# Two helices against a phage tail protein

Let's start with a tyrosine. It sits in a loop of the target: large, flat, aromatic, and carrying a hydroxyl that can hydrogen bond. The target is a minor tail protein, or perhaps one domain of it, and such proteins belong to the tails of bacteriophages.

Target sequence: MKITPIDAPIIRKDTTVGTRIFAGDVMIFGDLPWRNISHLLEPGWTGDVYVQRSATLLTFRVNALTAAAGAGTTVMRTPLGLRPLTYATTARWELPIASTPAQYWRGQFSAGGSLTVLAIPTSPLYGDFSLPADPQWLAELP

The binder is a minibinder of 65 residues, two helices joined by a short loop.

Starting binder sequence: DMLETLKVALFKLKESQALIKRILKKLKKKGNAKEQIKRAEEDLKIFDRRISIIETKIEILEANQ

Backbone model:
């Protein structure tokens, strides 16, 4: 579908943090550079969590992500714009962890923004994982 | 500046749309995925609109150079 010039909304950009492009009041493109979102960790979880979004690629980086005794399986809940593309099933992700024998930190990421683990890790977690993002853009910086 | 920003965004939006199209093809082949297919088709329409908006603005800006 092609929009004619007479029907085109006013286009503006905001490059203060990443690149955001608006058509009228609607964000039609929104990149997010690495952003610390550790404040979103659920009770019982500590460590550093960063997120980046480049178009529809959503990347999480964790540093010393640690579950205290009694932590639940939900690591954090993310806002709109930082949620997975889940047409068929909830998104799955994994991250290898240093252990003998080798193991993986595995979890799910729901369309509603719940980032979960399938099993509570017994050691701190490190690394990155990426997945496609839902096309809804982030309206506010987390 | 604006023109370069829009061209980069356009490229990234087209790459994103291509990903959703590939997923849609897999959903149609899988079968019994009516709700997922409907959602993917709705998202593709959103991308069509976003791409068209940016393409139109690029055309206007290039015509005024």
């Amino acid at each position: 579908m092609k929009i004619t010039p007479i029907d085109a909304p006013i286009i503006r950009k905001d490059t203060t943090v990443g690149t955001r492009i608006f058509a009228g009041d609607v964000m039609i493109f929104g990149d997010l550079p690495w952003r610390n979102i550790s404040h979103l960790l659920e009770p019982g979880w500590t460590g550093d969590v960063y997120v980046q979004r480049s178009a529809t690629l959503l990347t999480f980086r964790v540093n010393a992500l640690t579950a205290a005794a009694g932590a639940g399986t939900t690591v954090m809940r993310t806002p709109l714009g930082l949620r997975p593309l889940t047409y068929a099933t909830t998104a799955r992700w994994e991250l290898p962890i240093a252990s003998t024998p080798a193991q993986y930190w595995r979890g799910q990421f729901s369309a509603g923004g719940s980032l979960t683990v399938l099993a509570i890790p017994t050691s701190p977690l490190y690394g990155d994982f990426s997945l496609p993002a839902d096309p809804q853009w982030l309206a506010e910086l987390p | 500046d604006m023109l370069e920003t829009l061209k980069v965004a356009l490229f990234k939006l087209k790459e994103s749309q291509a990903l959703i199209k590939r997923i849609l093809k897999k959903l149609k082949k899988k079968g019994n995925a009516k709700e997922q297919i409907k959602r993917a088709e709705e998202d593709l329409k959103i991308f069509d609109r976003r791409i068209s908006i940016i393409e139109t603005k690029i055309e206007i800006l290039e015509a005024n150079q």

The tyrosine is the target's Tyr87. The binder's Ile20, Leu27, Gln36, Arg39, Ala40 and Asp43 all gather on it. Close by are the target's Pro132, Asp134 and Pro135. Farther along lies a greasy strand surface, with Ile11, Ile21, Ala23, Ile28 and Phe29, edged by the positive Arg12 and Lys13.

Structures and verdicts on binding alike are computed, not measured. Each design changes the reference, meaning the best design so far, and its mutations are kept only if it is predicted to do better.

## Gln36 to Asp, Asp43 to Asn

Both mutations are on helix 2. The model says Gln36 to Asp with Asp43 to Asn strengthens the interface with the target, a plain gain. Residue 36 rests on Tyr87 before and after. Asn43 keeps the hydrogen bond to Tyr87 and the contact with Pro135. One likely benefit is that Asn stays polar while removing a negative charge near the target's Asp134. The pair isn't separated, so neither gets sole credit. Both carry forward into the new reference.

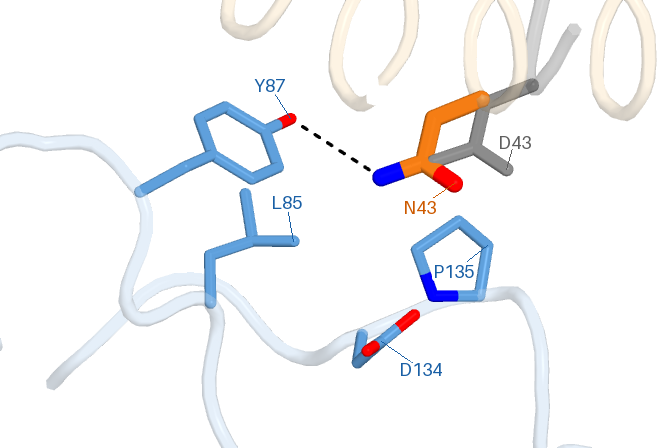
Asp43 to Asn near the target's Leu85, Tyr87, Asp134 and Pro135; old side chain gray, new one orange, target residues blue. Here and below, any dashes link polar atoms that lie close in one sampled model; the discussion ignores those that don't recur across predictions.

## Leu6 to Val, Arg39 to Tyr, Lys57 to Arg

The binder is changed by Leu6 to Val on helix 1, and Arg39 to Tyr and Lys57 to Arg on helix 2. What follows for predicted binding is impairment. Tyr39 looks good on paper: it stays on Tyr87 and adds contacts with Gln136 and Asp134, hydrogen bonds included. Arg57 still covers Ile11. Val6, however, trades Ile21 for Ile11, and its smaller side chain may fill the site less well. The reference stands.

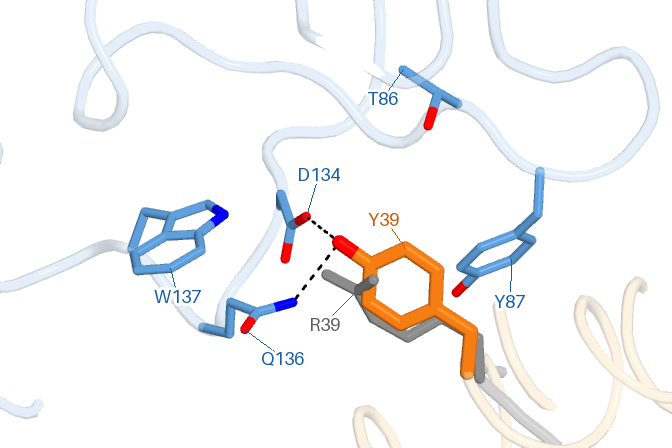
Arg39 to Tyr, with the target's Thr86, Tyr87, Asp134, Gln136 and Trp137.

## Asp1 to Tyr, Ile54 to Trp

Basically, Asp1 to Tyr with Ile54 to Trp pushes predicted binding downward, and far. In the reference, Asp1 only grazes Lys13, while Ile54 sits against Ile28 from helix 2. The model can't place the new design on the target with confidence, so its contacts can't be read. The bulk of Trp may be too much beside Ile28, though the two mutations come together.

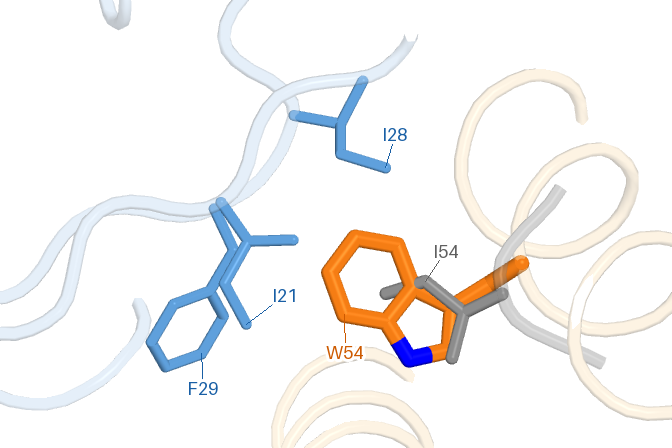
Ile54 to Trp, with the target's Ile21, Ile28 and Phe29.

## Arg50 to Leu, Ile54 to Val, Glu59 to Lys

Against the target, the variant with Arg50 to Leu, Ile54 to Val and Glu59 to Lys, all on helix 2, is predicted to perform far worse than the reference. Arg50 had been lying on Ile28 and Leu138 and hydrogen bonding to the backbone of Pro135; Glu59 had paired with the target's Lys2. Again no trustworthy placement emerges. Leu can't make Arg's hydrogen bond, and Lys would face Lys2 with like charge, so either could contribute.

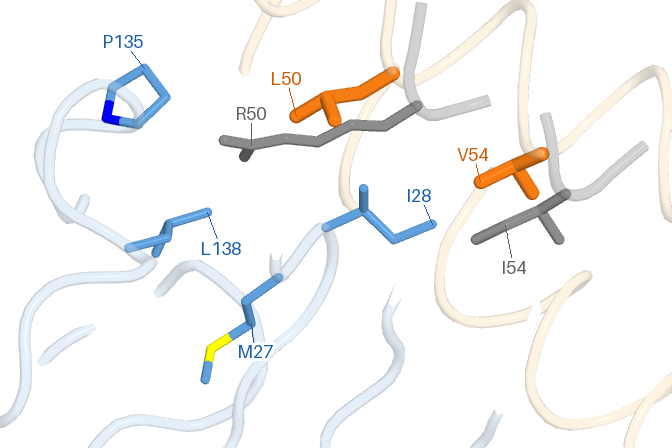
Arg50 to Leu and Ile54 to Val, with the target's Met27, Ile28, Pro135 and Leu138.

## Met2 to Ala, Leu27 to Tyr, Lys57 to Ile

In the variant with Met2 to Ala, Leu27 to Tyr and Lys57 to Ile, recognition of the target is predicted to be much poorer. Tyr27 keeps its place on Tyr87 and even gains a hydrogen bond to that residue's backbone. At the other end, Met2 had covered Arg12 and Lys13, and Ala2 only brushes Ile11. Ile57 shifts from Ile11 to Pro9. Ala is probably too short to replace Met, but the share of each mutation is unknown.

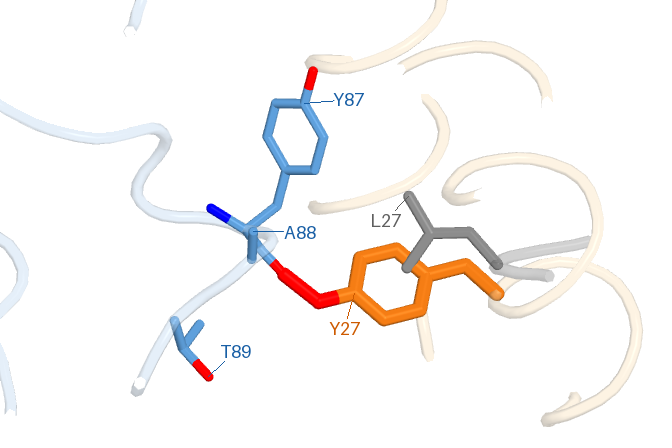
Leu27 to Tyr, with the target's Tyr87, Ala88 and Thr89.

## Met2 to Gln, Thr5 to Arg, Ala9 to Val

The variant with Met2 to Gln, Thr5 to Arg and Ala9 to Val, all on helix 1, looks like a far worse binder than the reference, by prediction. Thr5 had hydrogen bonded to Lys13 and touched Ile21; Arg5 brings a second positive charge up to Lys13, and repulsion is the likely cost. Gln2 loses Met's hold on Arg12 and Lys13. Val9 still meets Phe29.

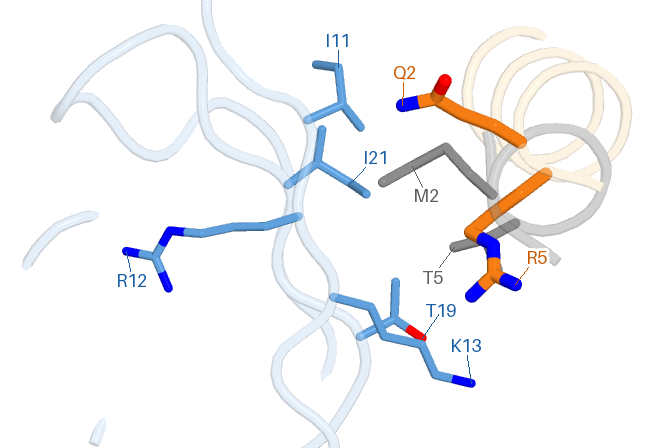
Thr5 to Arg and Met2 to Gln, with the target's Ile11, Arg12, Lys13, Thr19 and Ile21.

## Leu13 to Phe, Asn43 to Tyr, Ile60 to Leu

The model says Leu13 to Phe, Asn43 to Tyr and Ile60 to Leu together greatly weaken the interface with the target. Phe13 keeps Phe29 and adds Ile28. Tyr43 gains Leu85 and a hydrogen bond to Asp134, yet gives up the one to Tyr87, and Arg39 and Ala40 come off Tyr87 as well. Leu60 loses Pro5. Tyr's larger ring may crowd the spot that Asn fitted.

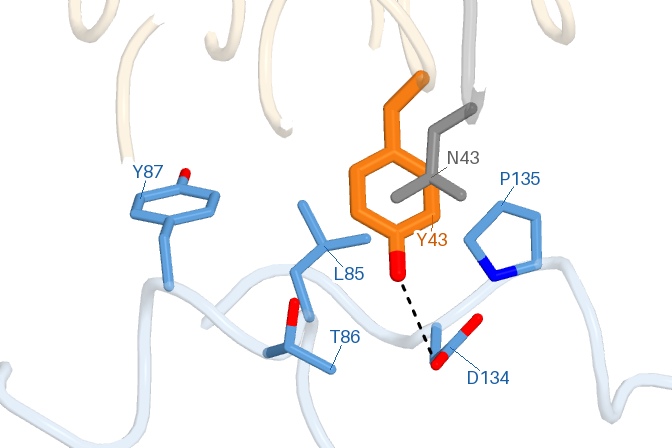
Asn43 to Tyr, with the target's Leu85, Thr86, Tyr87, Asp134 and Pro135.

## Ala9 to Val, Ile53 to Met

The binder is changed by Ala9 to Val on helix 1 and Ile53 to Met on helix 2. What follows for predicted binding is no net effect. Val9 holds Phe29 and adds Ile21; Met53 holds Ile28 but lets go of Ala23. All these side chains are nonpolar, which probably explains the tolerance. Glu59 loses its salt bridge with Lys2, at no visible cost. With no gain, the mutations are not kept.

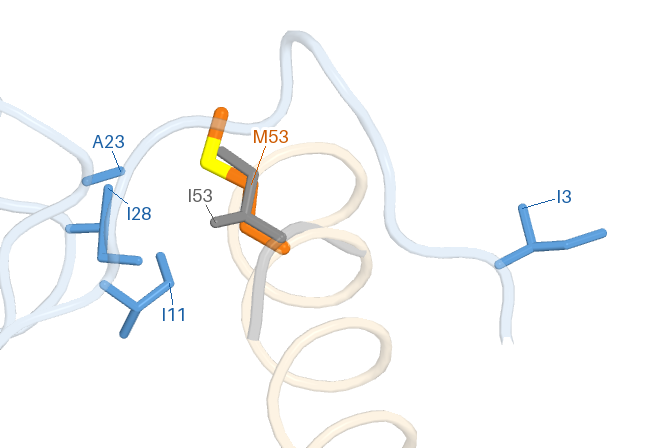
Ile53 to Met, with the target's Ile3, Ile11, Ala23 and Ile28.

## Leu19 to Tyr, Phe47 to Trp

Basically, Leu19 to Tyr with Phe47 to Trp pushes predicted binding downward. Tyr19 stays on Pro132, and Trp47 stays on Pro135 while adding Thr56. The losses lie elsewhere: Thr5's hydrogen bond to Lys13, Ile46's contact with Gln136 and Arg50's with Leu138. Bigger aromatics may disturb the fit around them, though the contacts don't prove it.

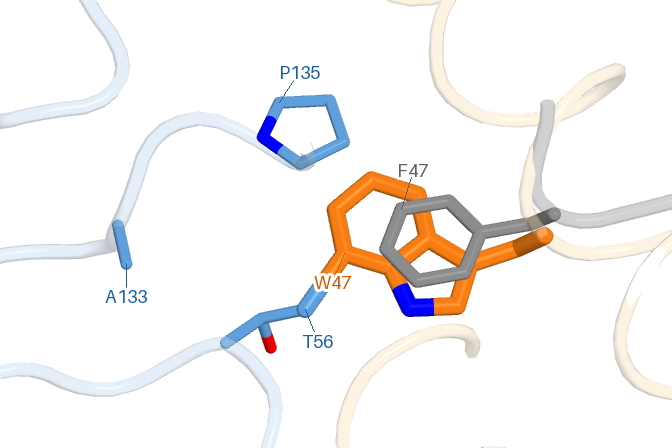
Phe47 to Trp, with the target's Thr56, Ala133 and Pro135.

## Ala9 to Leu, Ile20 to Lys, Leu27 to Arg

Against the target, the variant with Ala9 to Leu, Ile20 to Lys and Leu27 to Arg, all on helix 1, is predicted to perform far worse than the reference. The originals touch Phe29, Leu85 and Tyr87 respectively. The new design has no reliable placement. Two positive charges replacing greasy side chains on a largely nonpolar patch is a plausible reason.

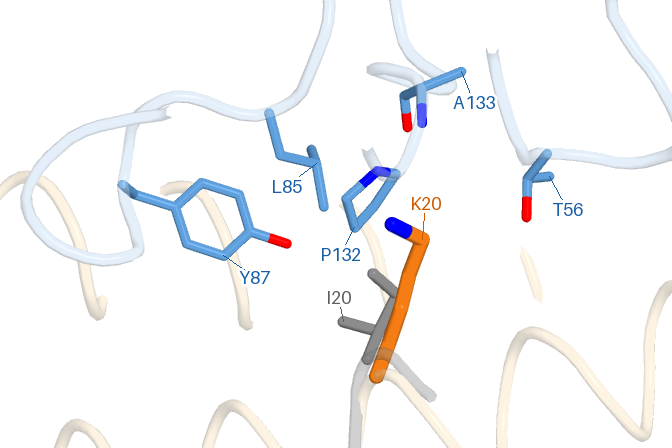
Ile20 to Lys laid onto the earlier design's pose, with the target's Thr56, Leu85, Tyr87, Pro132 and Ala133.

## Ala40 to Arg, Lys57 to Leu

In the variant with Ala40 to Arg and Lys57 to Leu, both on helix 2, recognition of the target is predicted to be much poorer. Ala40 nestles against Tyr87; Arg40 moves to Leu85 instead, and Asn43 loses its hydrogen bond to Tyr87. Leu57 still covers Ile11. The long, charged Arg probably doesn't suit a place where a small residue sat close to the ring.

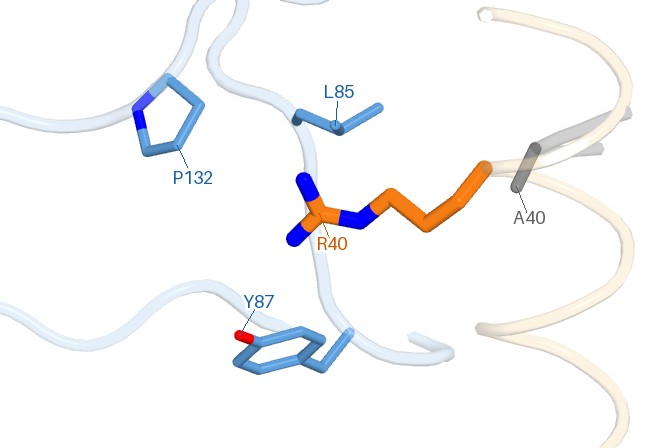
Ala40 to Arg, with the target's Leu85, Tyr87 and Pro132.

## Ala9 to Glu, Ile46 to Val

The variant with Ala9 to Glu and Ile46 to Val looks like a far worse binder than the reference, by prediction. Ala9 had met Phe29, and Ile46 had met Gln136. The model finds no dependable placement. A negative charge against greasy Phe29 is the likelier problem, but the Val isn't cleared.

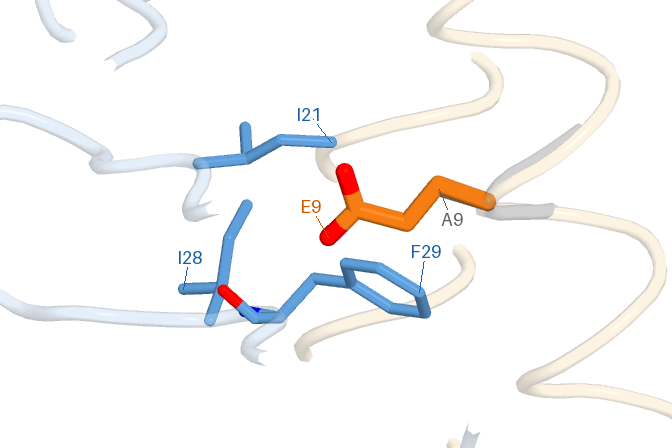
Ala9 to Glu laid onto the earlier design's pose, with the target's Ile21, Ile28 and Phe29.

## Ile23 to Phe, Ile46 to His

The model says Ile23 to Phe with Ile46 to His greatly weakens the interface with the target. Ile23 had rested on Tyr87; Phe23 merely skims Thr90. His46 loses Gln136 altogether. Ala40 and Asn43 also lose their hold on Tyr87. Phe is perhaps too bulky for Ile's place here.

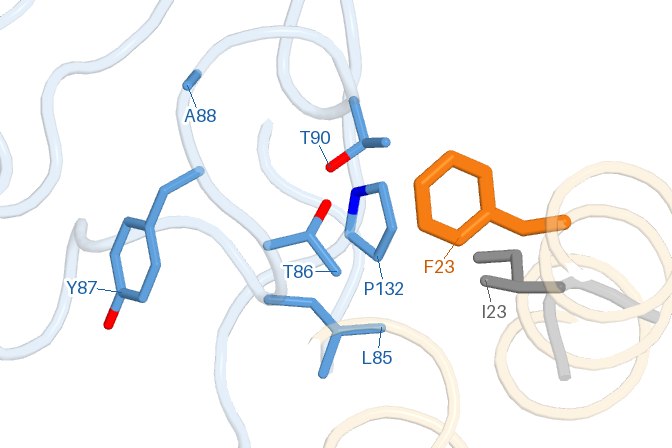
Ile23 to Phe, with the target's Leu85, Thr86, Tyr87, Ala88, Thr90 and Pro132.

## Arg50 to Lys, Thr56 to Ser

The binder is changed by Arg50 to Lys and Thr56 to Ser, both on helix 2. What follows for predicted binding is impairment. Lys50 keeps Ile28 but loses Leu138 and the hydrogen bond to the backbone of Pro135. Ser56 drops Ile3, perhaps for want of Thr's methyl group. The positive charge at 50 is retained, so charge alone doesn't appear to be enough.

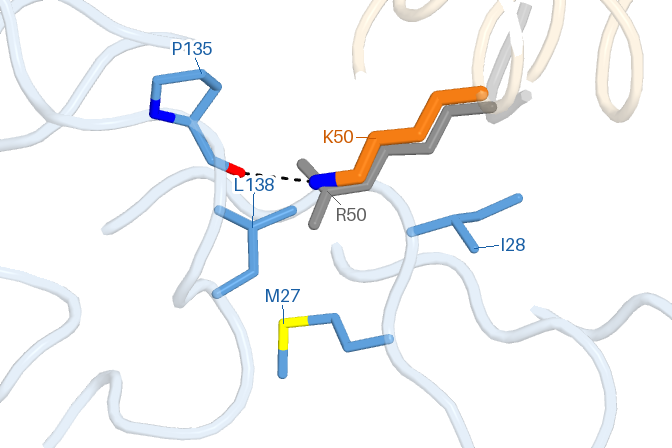
Arg50 to Lys, made with Thr56 to Ser, near the target's Met27, Ile28, Pro135 and Leu138.

## Lys30 to Ala, Arg50 to Lys, Ile60 to Lys

Basically, Lys30 to Ala, Arg50 to Lys and Ile60 to Lys push predicted binding far downward. Lys50 again keeps only Ile28. Lys30's faint touch on Thr89 disappears, and Lys60 no longer meets Pro5, where a charged side chain is probably a poor swap for a greasy one.

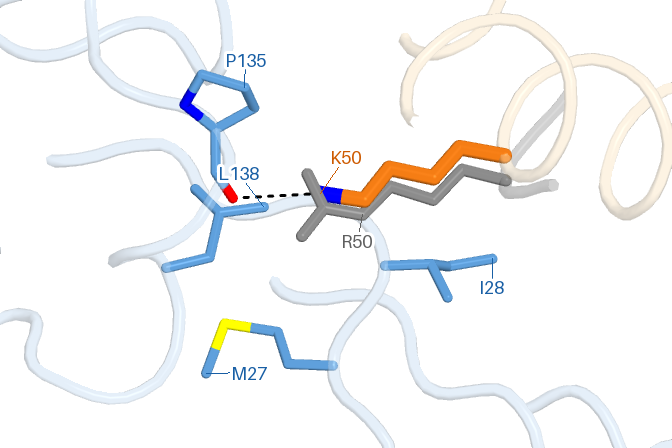
Arg50 to Lys, made with Lys30 to Ala and Ile60 to Lys, near the target's Met27, Ile28, Pro135 and Leu138.

## Lys12 to Ile, Ile23 to Met

Against the target, the variant with Lys12 to Ile and Ile23 to Met, both on helix 1, is predicted to perform far worse than the reference. Ile12 keeps Phe29 and Ala55 but, being uncharged, can't keep the salt bridge with Asp31. Met23 still lies on Tyr87. The lost charge pair is a candidate, though hardly a full explanation.

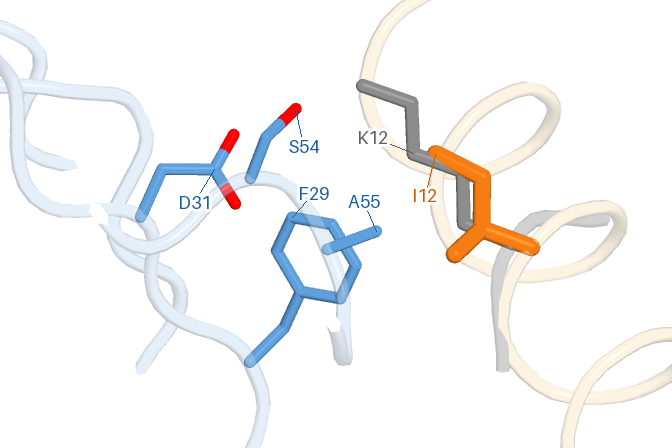
Lys12 to Ile, with the target's Phe29, Asp31, Ser54 and Ala55.

## Ser16 to His, Ile23 to Leu, Arg50 to Tyr

In the variant with Ser16 to His, Ile23 to Leu and Arg50 to Tyr, recognition of the target is predicted to be much poorer. His16 swaps Ser's hydrogen bonds with Thr56 for one to the backbone of Ala133, and touches Pro135 too. Leu23 stays on Tyr87. Tyr50 keeps Ile28 and Leu138 but not the hydrogen bond to Pro135's backbone, a loss that may matter.

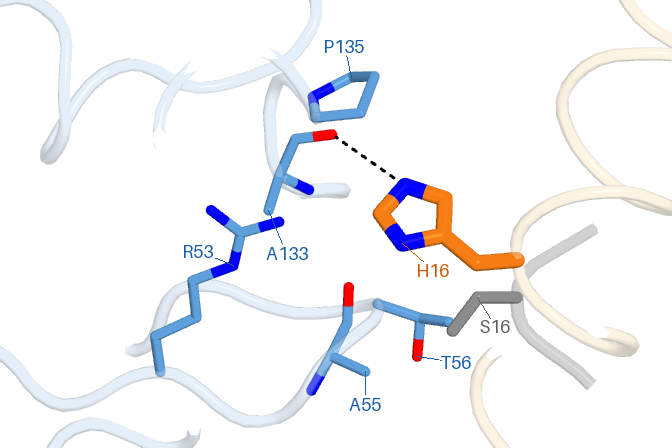
Ser16 to His, with the target's Arg53, Ala55, Thr56, Ala133 and Pro135.

## Lys26 to Arg, Asn32 to Asp, Phe47 to Asp

The variant with Lys26 to Arg, Asn32 to Asp and Phe47 to Asp looks like a better binder than the reference, by prediction. Residues 26 and 32 meet no target residue before or after. Asp47 still touches Pro135, so that contact doesn't require an aromatic. Asn43 gains hydrogen bonds to Asp134 and the backbone of Gln136, while Lys12's salt bridge with Asp31 and Ser16's hydrogen bond to Thr56 vanish. The contacts don't settle which mutation helps. All three carry forward into the new reference.

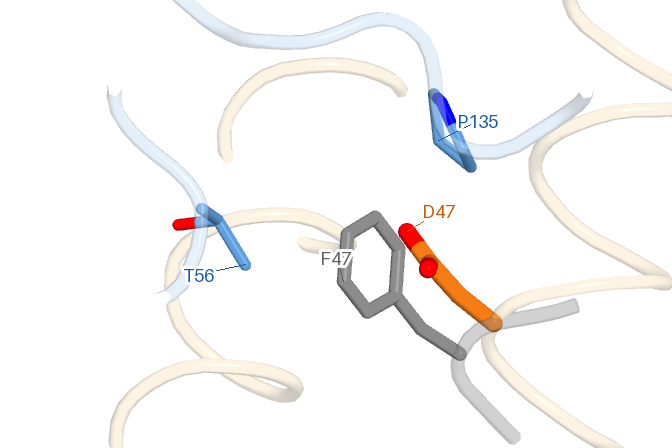
Phe47 to Asp, with the target's Thr56 and Pro135.

## Ile20 to Val, Glu42 to Lys, Lys57 to Gln

The model says Ile20 to Val, Glu42 to Lys and Lys57 to Gln together weaken the interface with the target. Ile20 had covered Leu85 and Pro135; the smaller Val only grazes Leu85 and Tyr87, a likely part of the loss. Lys42 comes faintly near Gln136, and Gln57 stays on Ile11. None of the three is kept.

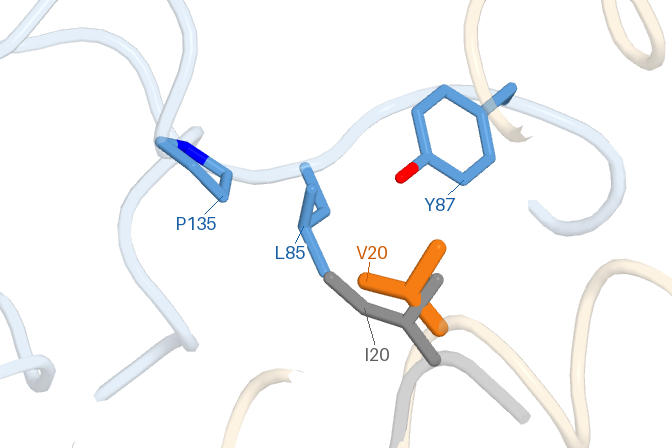
Ile20 to Val, with the target's Leu85, Tyr87 and Pro135.

## The design that stands

The overall best is therefore the reference carrying Gln36 to Asp, Asp43 to Asn, Lys26 to Arg, Asn32 to Asp and Phe47 to Asp. It is predicted to be far better than the start.

Final binder sequence: DMLETLKVALFKLKESQALIKRILKRLKKKGDAKEDIKRAEENLKIDDRRISIIETKIEILEANQ

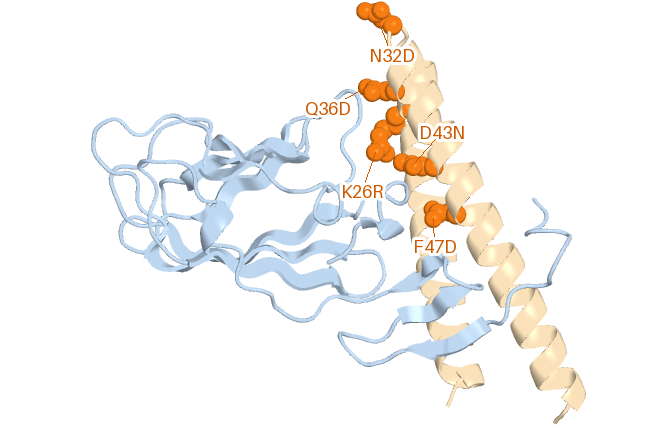
The whole final complex, target pale blue and binder pale orange, with side chains that differ from the start as orange spheres.

## What this target wants from a binder

Around Tyr87, the predictions favor a mixed surface: greasy Ile20 and Ile23, small Ala40, and polar Asn43 to hydrogen bond. Lys at 20, Arg at 40 and Tyr at 43 all appear in weaker designs, as do Phe, Met and Leu at 23, always with companion mutations.

On the strand surface, they favor modest nonpolar side chains. Position 9, facing Phe29, accepts Val in one neutral design, while Leu and Glu occur in failing ones. Ile53 can apparently become Met, but Ile54 has no successful substitute here. Near Lys13, Met2 and Thr5 look worth keeping, and added positive charge is best avoided.

Arg50 is the steadiest lesson. Leu, Lys and Tyr all appear in weaker designs, and wherever the contacts can be read, the hydrogen bond to Pro135's backbone is gone. Position 47 is freer: Asp sits in the best design, Trp in a weaker one.

Finally, don't count contacts as if they were all equal. The best design lacks the salt bridges from Lys12 and Glu59, and several weaker designs gain attractive new contacts. The predictions favor keeping the greasy core and Arg50, and tuning polarity around the edge.